The target is a 2Fe-2S cluster-containing protein from Gammaproteobacteria: MKIHLIQRQITLDFDNQTSLLNFLEQHQIHHEYQCRSGYCGSCRVKIKKGKVSYADAPLAFIQPDEILLCCCRVESDLEIEL

The starting binder is an antibody Fv: VH: EVQLVQSGAEVKKPGESLKISCKGSGYTLKNFFIGWVRQMPGKGLEWMGIIEMYRLLSRYSPSFQGQVTISADKSITTAYLQWSSLKASDTAMYYCARIEFTDEKVTIYWGQGTLVTVSS VL: DIVMTQTPLSSPVTLGQPASISCRSSQSLLDFRGDLMLSWLQQRPGQPPRLLIYKASNLDSGVPDRFSGSGAGTDFTLKISRVEAEDVGVYYCMQLHKSPLTFGGGTKVEIK

The two are predicted to dock like this:
């Protein structure tokens, strides 16, 4: 699946073998986090397009245009406001 | 050091409104929750709901949904629990709790409690 | 909602003897990272609750090491190796895995 970072104008290939947060860190793209577990909400980011799922419903609040980088599973190509 | 200071005890009549507060200090984390817990006389603890202080969005336990309002003022680090019309069954001790999630641990800080007495 | 069931309801204990409190959850408290999201609280008479143990087995700062927690999936235990007078109170388990957050019914520890 394609992960497009809108502000950086980069497209990366992602396969859900690690968290999206860890994947971005491996590509030298660092986003803030606190718990890495979906509880605190610090890894929240806005998206323009795409869908994700969560193994456990996160305790943190997520609006329809947001995802949690640390705990989401990518279900389609994404456009992330990063 | 994190501290939570709650507003003082209240004696009210049925039908009156009430807003109690939980003021925090000593914060080092950006994202945390403030929750409200009821303890009726001689009974156990019940979660009423939580508010995410970063987003100021509240989630309620089902039995409290529509019964109370949980809100906050981020500029003064204060959370609120509010009733529009008190009932005698609202007589209880009310605690606020700050819940912090980090990579390594869960931390919970507790307020001293606010006794609310509702009687005719 | 995850139902938390504690046993016993009351645990009278002789000073210096061990106490053991059980908590069972209606669903697994194991999150996707492998953490057990169960906490133990102590409430001394007339006081607010106090965190003793987080993530099933980790002592909170300042908690004496006579307290210990263990568990798996749905079954959890709090132990006090030697009960002291200051340990009198009600102990609650609480899950932080899923909303709504829920408590166990409490276990009263008292000196006999």
């Amino acid at each position: 699946m394609k992960i497009h970072l809108i502000q950086r104008q980069i497209t990366l290939d992602f396969d859900n073998q690690t968290s999206l947060l860890n994947f971005l860190e491996q590509h030298q793209i660092h986003h803030e986090y606190q718990c890495r577990s979906g509880y605190c909400g610090s890894c929240r980011v806005k998206i323009k397009k795409g869908k994700v799922s969560y193994a456990d419903a996160p305790l943190a609040f997520i609006q329809p245009d947001e995802i949690l980088l640390c705990c989401c599973r990518v279900e389609s190509d994404l456009e992330i406001e990063l | 050091e994190v501290q939570l200071v709650q507003s003082g005890a209240e004696v009210k009549k049925p039908g009156e409104s009430l807003k109690i507060s939980c003021k925090g200090s000593g914060y080092t984390l950006k994202n945390f929750f403030i929750g409200w817990v009821r303890q009726m006389p001689g009974k156990g603890l019940e979660w009423m709901g939580i508010i995410e202080m970063y987003r100021l969005l509240s989630r309620y336990s089902p039995s409290f949904q529509g019964q109370v309002t949980i809100s906050a003022d981020k500029s003064i680090t204060t959370a609120y629990l509010q009733w529009s019309s008190l009932k005698a069954s609202d007589t209880a001790m009310y605690y606020c709790a700050r819940i912090e999630f980090t990579d390594e641990k869960v931390t919970i800080y507790w307020g001293q409690g606010t006794l609310v007495t509702v009687s005719s | 909602d995850i139902v938390m069931t504690q046993t016993p309801l009351s645990s009278p204990v002789t000073l210096g003897q061990p106490a053991s409190i059980s908590c069972r959850s209606s669903q697994s408290l194991l999150d996707f990272r492998g953490d057990l999201m169960l906490s133990w609280l102590q409430q001394r008479p007339g006081q607010p609750p106090r965190l003793l143990i987080y993530k099933a087995s980790n002592l909170d700062s300042g908690v004496p090491d006579r307290f210990s927690g263990s568990g798996a999936g749905t079954d959890f235990t709090l132990k006090i190796s030697r009960v002291e007078a200051e340990d009198v109170g009600v102990y609650y388990c609480m899950q932080l895995h899923k909303s709504p957050l829920t408590f166990g019914g409490g276990t009263k520890v008292e000196i006999k």

Residues are numbered sequentially along each chain, not by an antibody scheme. The target site consists mostly of loops. One stretch, E32 to S42, presents Q34, R36 and Y39; another presents the hydrophobic L59 and F61. Strands contribute the charged R44 and E66. All structures and binding effects here are computed, not measured.

Following heavy-chain T102N in CDR-H3, the target is predicted to be bound about as well as by the starting design. Both small polar side chains only graze target Q34 and C35. The candidate also loses a salt bridge between heavy-chain K30 and target E32, at no evident cost. Threonine stays.

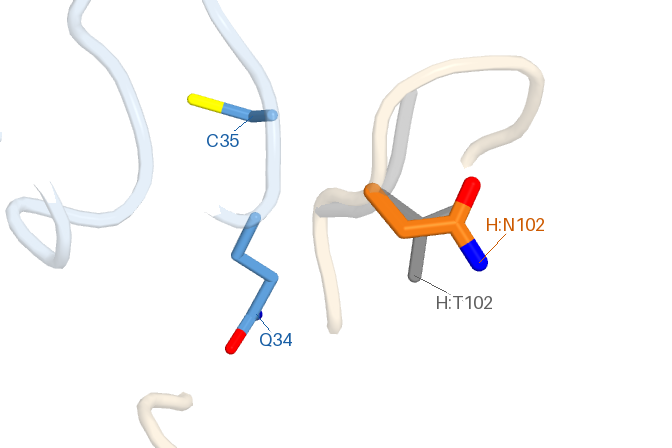
Heavy-chain T102N beside target Q34 and C35, with the old side chain gray, the new one orange and target residues blue. These views use one predicted model apiece and draw its polar contacts as dashes; the discussion ignores those that don't recur across predictions.

Against the starting design, heavy-chain L29W in CDR-H1 likely ties on predicted binding. Leucine and tryptophan both rest against target Q34, and the large ring finds no additional partner. Leucine is retained.

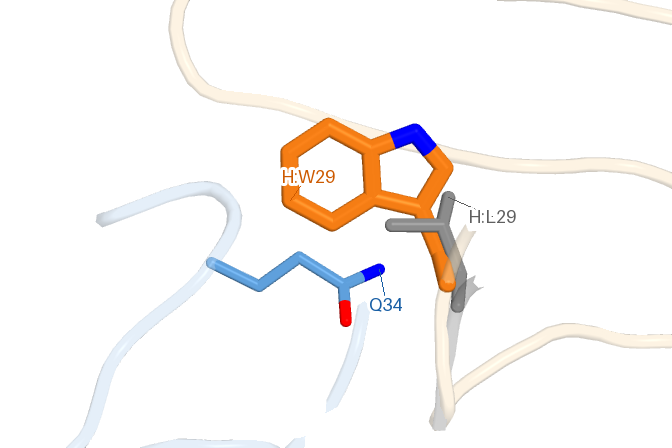
Heavy-chain L29W beside target Q34.

Modelled binding strength for heavy-chain S58M in CDR-H2 seems level with that of the start. Serine only brushes target F61, and methionine makes no lasting contact, so this position appears peripheral. Serine stays.

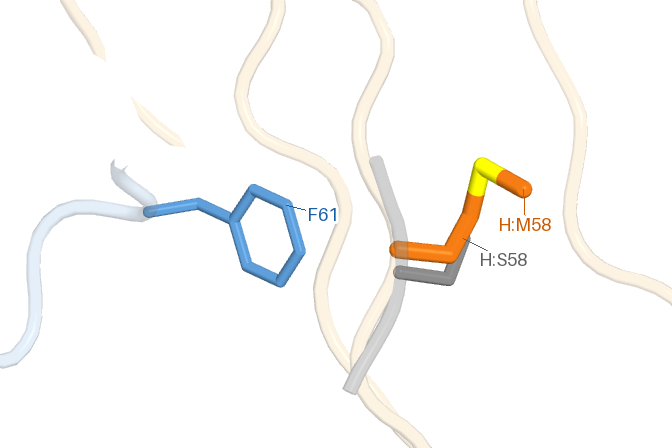
Heavy-chain S58M with target F61.

With heavy-chain D103T in CDR-H3, the binder is expected to perform like the start. The hydrogen bond to target Q34 joins two backbones and survives the change of side chain. Threonine also keeps the packing against target R36 and adds contact with target Y33 and C35, without clear benefit. Aspartate remains.

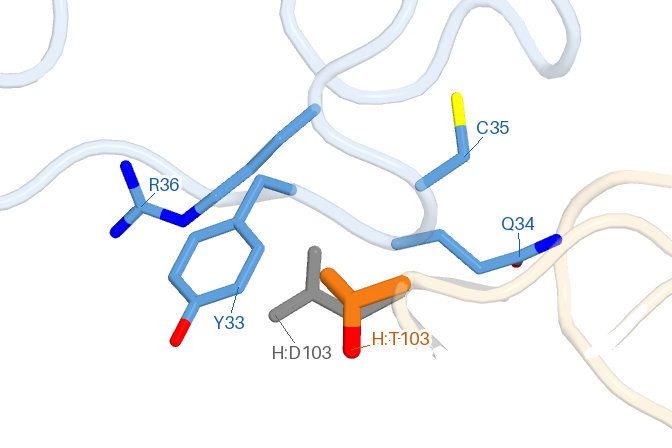
Heavy-chain D103T with target Y33, Q34, C35 and R36.

The heavy-chain E52I replacement in CDR-H2 greatly reduces predicted affinity and is set aside. Glutamate forms a salt bridge with target R44, hydrogen-bonds to the backbone of target F61 and packs against that residue. Isoleucine can supply neither polar interaction, which plausibly explains the loss. The candidate cannot be placed reliably on the target, so its own contacts are unknown.

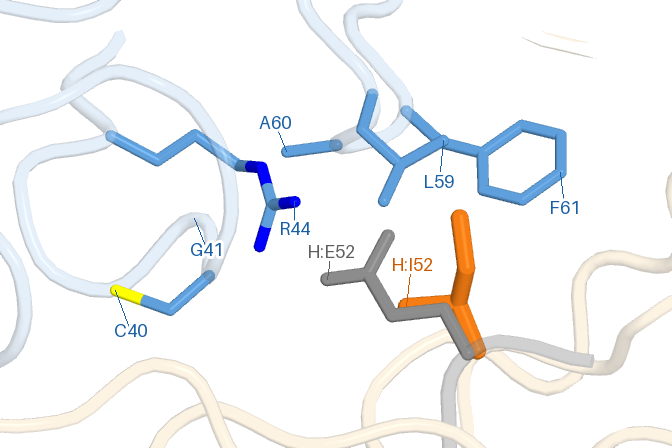
Heavy-chain E52I laid onto the earlier design's pose, with target R44, L59, A60 and F61.

For heavy-chain N31Y in CDR-H1, predicted binding moves upward. Asparagine lies against target C40 and S42 and hydrogen-bonds to the latter. Tyrosine keeps a backbone hydrogen bond to target Q34, packs along target E32, Q34 and S42, and hydrogen-bonds to that glutamate. A broad ring with a polar tip seems to suit this polar surface, and new packing also appears elsewhere, against target C35, L59 and F61. This candidate becomes the best design so far.

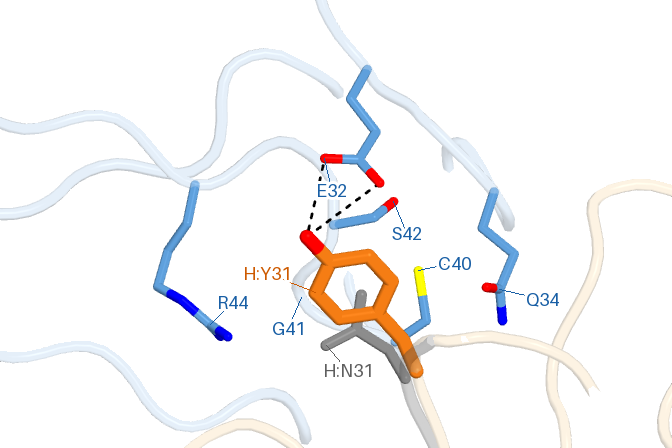
Heavy-chain N31Y with target E32, Q34, C40 and S42.

Following heavy-chain R59L in CDR-H2, the target is predicted to be bound less well than by the best design so far. Leucine preserves the packing against target F61 but cannot reproduce arginine's hydrogen bond to the backbone of target L59. Heavy-chain I50 and light-chain L101 also lose their packing on these target residues. The hydrogen bond may help seat the binder on this patch, and arginine stays.

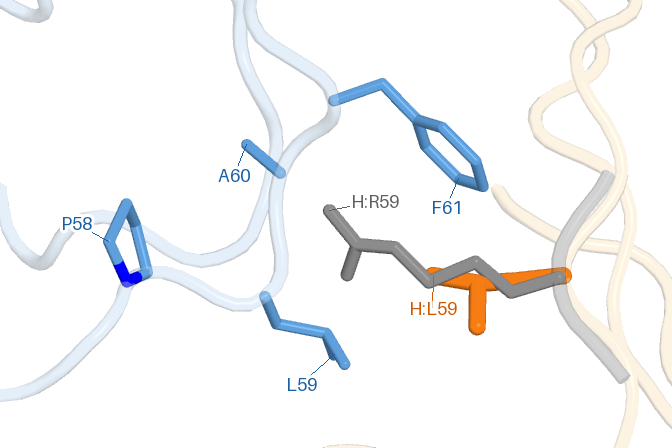
Heavy-chain R59L with target P58, L59, A60 and F61.

Against the best design so far, light-chain D31K in CDR-L1 likely ties on computed binding. Aspartate touches and hydrogen-bonds to target Y39; lysine gives up the bond but packs against target Y39 and D56. Tolerance of a charge reversal suggests that neither the negative charge nor that bond is essential. The replacement is not kept.

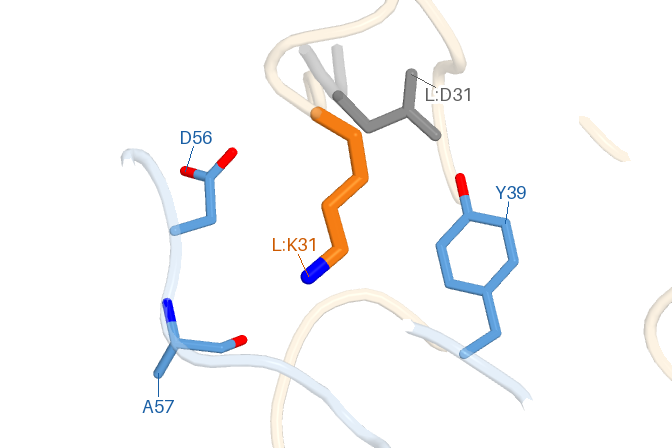
Light-chain D31K with target Y39, D56 and A57.

Predicted binding strength for heavy-chain F33Y in CDR-H1 seems higher than for the best design so far. The ring still meets target F61, while tyrosine adds a hydrogen bond to the backbone of target Y39. The extra hydroxyl thus appears to provide a polar anchor while preserving aromatic packing. New hydrogen bonds from heavy-chain R55 to the target F61 backbone and from light-chain H97 to target D56 may also contribute. The replacement is carried forward.

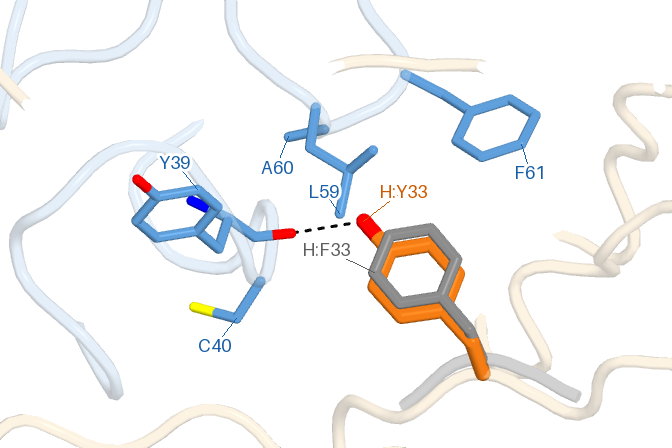
Heavy-chain F33Y with target Y39, L59, A60 and F61.

With light-chain L96Y in CDR-L3, the binder is expected to perform like the best design so far. Either side chain only skims target Y39 and L59, so tyrosine apparently has no partner within useful reach here. Leucine remains.

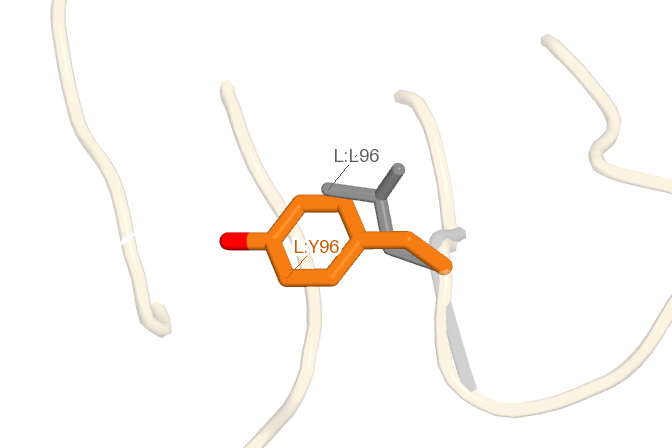
Light-chain L96Y, with no target residue near enough to be drawn.

The heavy-chain F101L replacement in CDR-H3 reduces predicted affinity. Phenylalanine spans target Y39 and L59, whereas leucine reaches only the former, although the backbone hydrogen bond to target Q34 persists. Other contacts with target C35, R36 and D56 also lapse. The larger ring probably serves to bridge the two target loops, and it is retained.

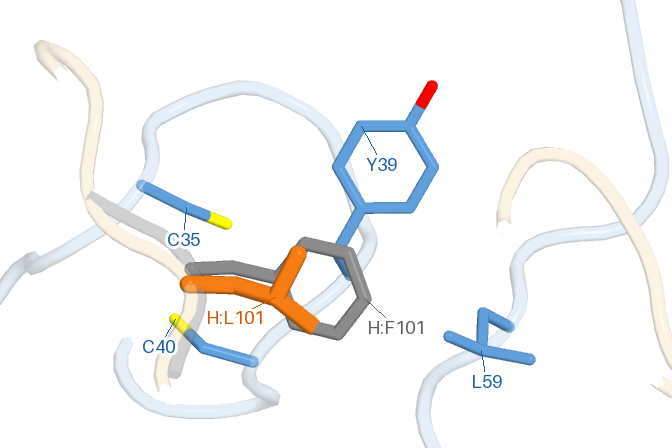
Heavy-chain F101L with target C35, Y39, C40 and L59.

For light-chain M37L in CDR-L1, predicted binding shows no clear shift. Both hydrophobic side chains lie against target Y39, and either seems adequate. Heavy-chain D103 loses its packing on target R36, and light-chain H97 its hydrogen bond to target D56, without evident penalty. Methionine stays.

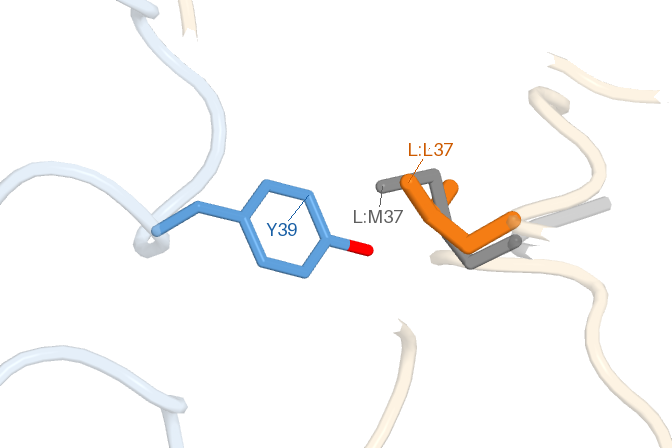
Light-chain M37L beside target Y39.

Following heavy-chain D103N, the target is predicted to be bound less well than by the best design so far. In that design, aspartate both packs against target R36 and forms a salt bridge with it. Neutral asparagine keeps only the backbone bond to target Q34. Charge may not be the whole explanation, since threonine tied in the starting design while still packing against target R36. Some engagement of that arginine seems to matter, and aspartate is kept.

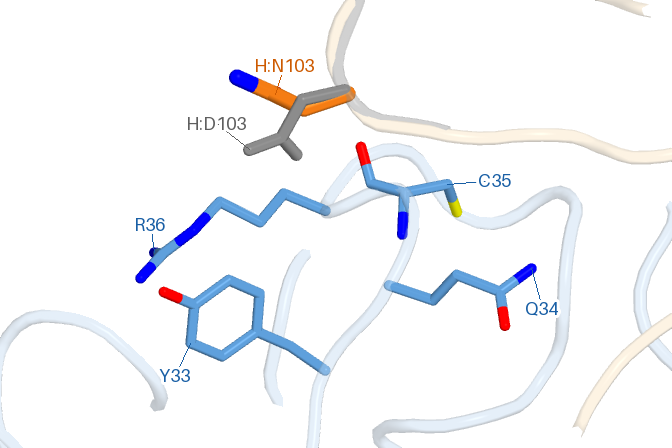
Heavy-chain D103N with target Y33, Q34, C35 and R36.

Against the best design so far, heavy-chain K30H in CDR-H1 likely loses on predicted binding. Lysine forms a salt bridge with target E32, while the shorter, mostly neutral histidine merely grazes target Q34. The missing bridge is at most a partial explanation, because it also disappeared in the heavy-chain T102N candidate, which tied. Lysine stays.

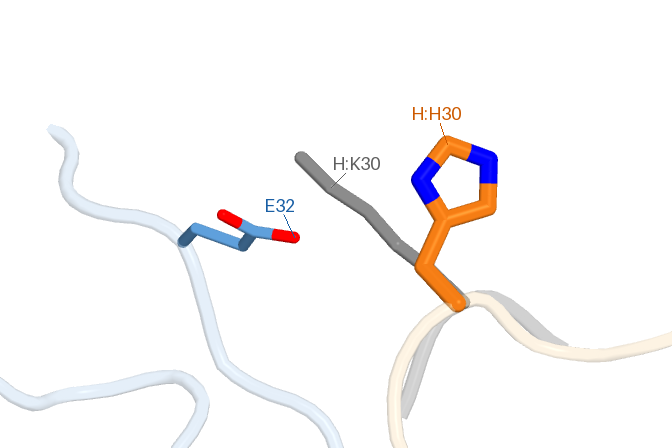
Heavy-chain K30H with target E32.

Modelled binding strength for heavy-chain L29S together with light-chain L101F seems higher than for the best design so far. In CDR-H1, serine exchanges leucine's packing on target Q34 for a hydrogen bond. In CDR-L3, phenylalanine packs against target L59, which leucine scarcely reached. Heavy-chain Y33 shifts its packing from target F61 to L59 and gains a hydrogen bond to the target A60 backbone, while the heavy-chain K30 salt bridge is lost. Both replacements are carried forward, and this comparison cannot divide the credit between them.

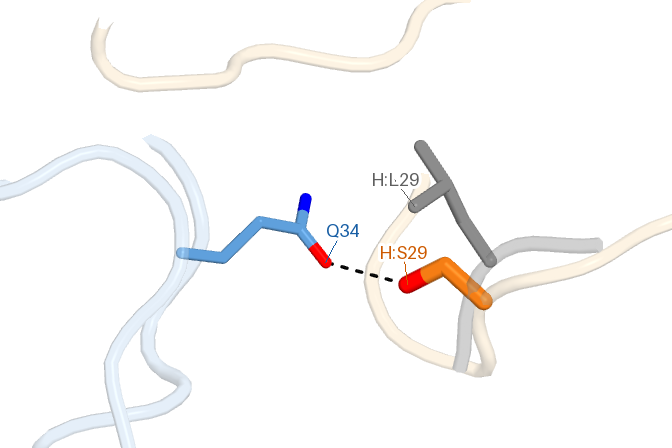
Heavy-chain L29S beside target Q34.

With light-chain R33D in CDR-L1, the binder is expected to underperform the best design so far. Arginine lies along target R36 and S37, hydrogen-bonding to the backbone of the first and also to the second. Aspartate retains only the bond to target S37. An acid might look attractive near a target arginine, but reach and hydrogen-bond donation appear to count for more. The replacement is dropped.

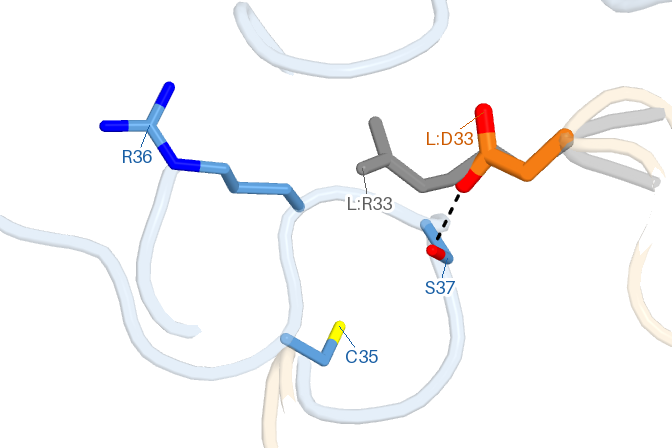
Light-chain R33D with target C35, R36 and S37.

The light-chain F101V replacement in CDR-L3 greatly reduces predicted affinity. Phenylalanine rests on target L59, but the smaller valine makes no stable target contact. Heavy-chain Y33 returns to target F61, losing its contacts with target L59 and A60. The large ring therefore seems to support the surrounding interface as well as its own contact, and it stays.

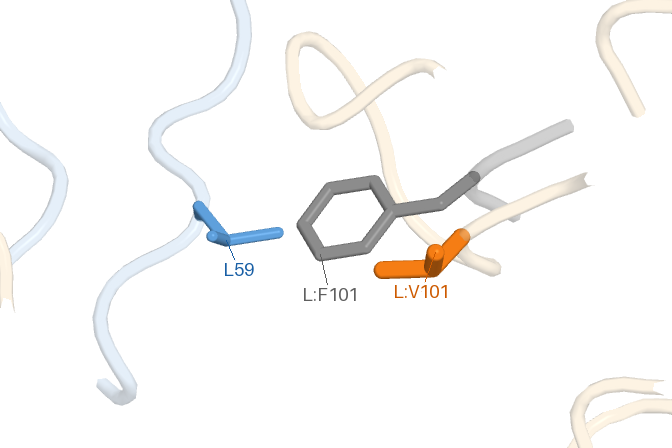
Light-chain F101V with target L59.

The best design overall carries heavy-chain L29S, N31Y and F33Y with light-chain L101F. Its interface is modelled with confidence, and it is predicted to bind far better than the start.

Its sequence is: VH: EVQLVQSGAEVKKPGESLKISCKGSGYTSKYFYIGWVRQMPGKGLEWMGIIEMYRLLSRYSPSFQGQVTISADKSITTAYLQWSSLKASDTAMYYCARIEFTDEKVTIYWGQGTLVTVSS VL: DIVMTQTPLSSPVTLGQPASISCRSSQSLLDFRGDLMLSWLQQRPGQPPRLLIYKASNLDSGVPDRFSGSGAGTDFTLKISRVEAEDVGVYYCMQLHKSPFTFGGGTKVEIK

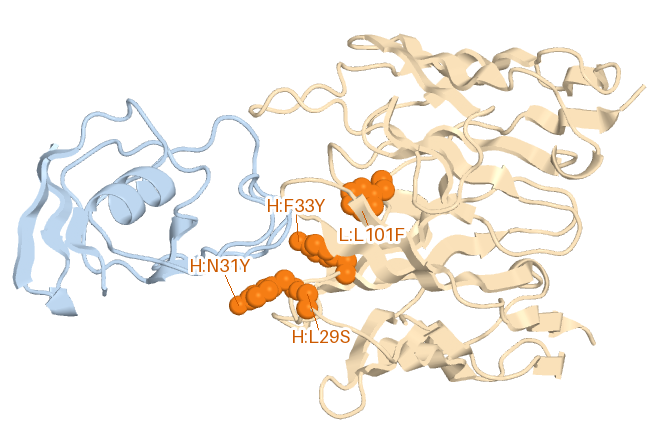
The final complex, with the target pale blue, the binder pale orange and side chains that differ from the start as orange spheres.

Against this target, the predictions favor aromatic side chains where they can reach a partner. Phenylalanines at heavy-chain 101 and light-chain 101 cover target L59. Tyrosines at heavy-chain 31 and 33 combine packing with hydrogen bonds, the first to target E32 and the second to the target backbone at Y39 and A60.

Around these rings, the predictions favor heavy-chain E52 opposite target R44, heavy-chain D103 against target R36, and arginines at heavy-chain 59 and light-chain 33 to reach the target backbone. Lysine is preferred to histidine at heavy-chain 30, while serine at heavy-chain 29 is supported only as part of a pair. Extra bulk at the margins brings no predicted gain. The changes to avoid are shrinking either phenylalanine, especially light-chain F101, and removing the polar anchors, above all heavy-chain E52.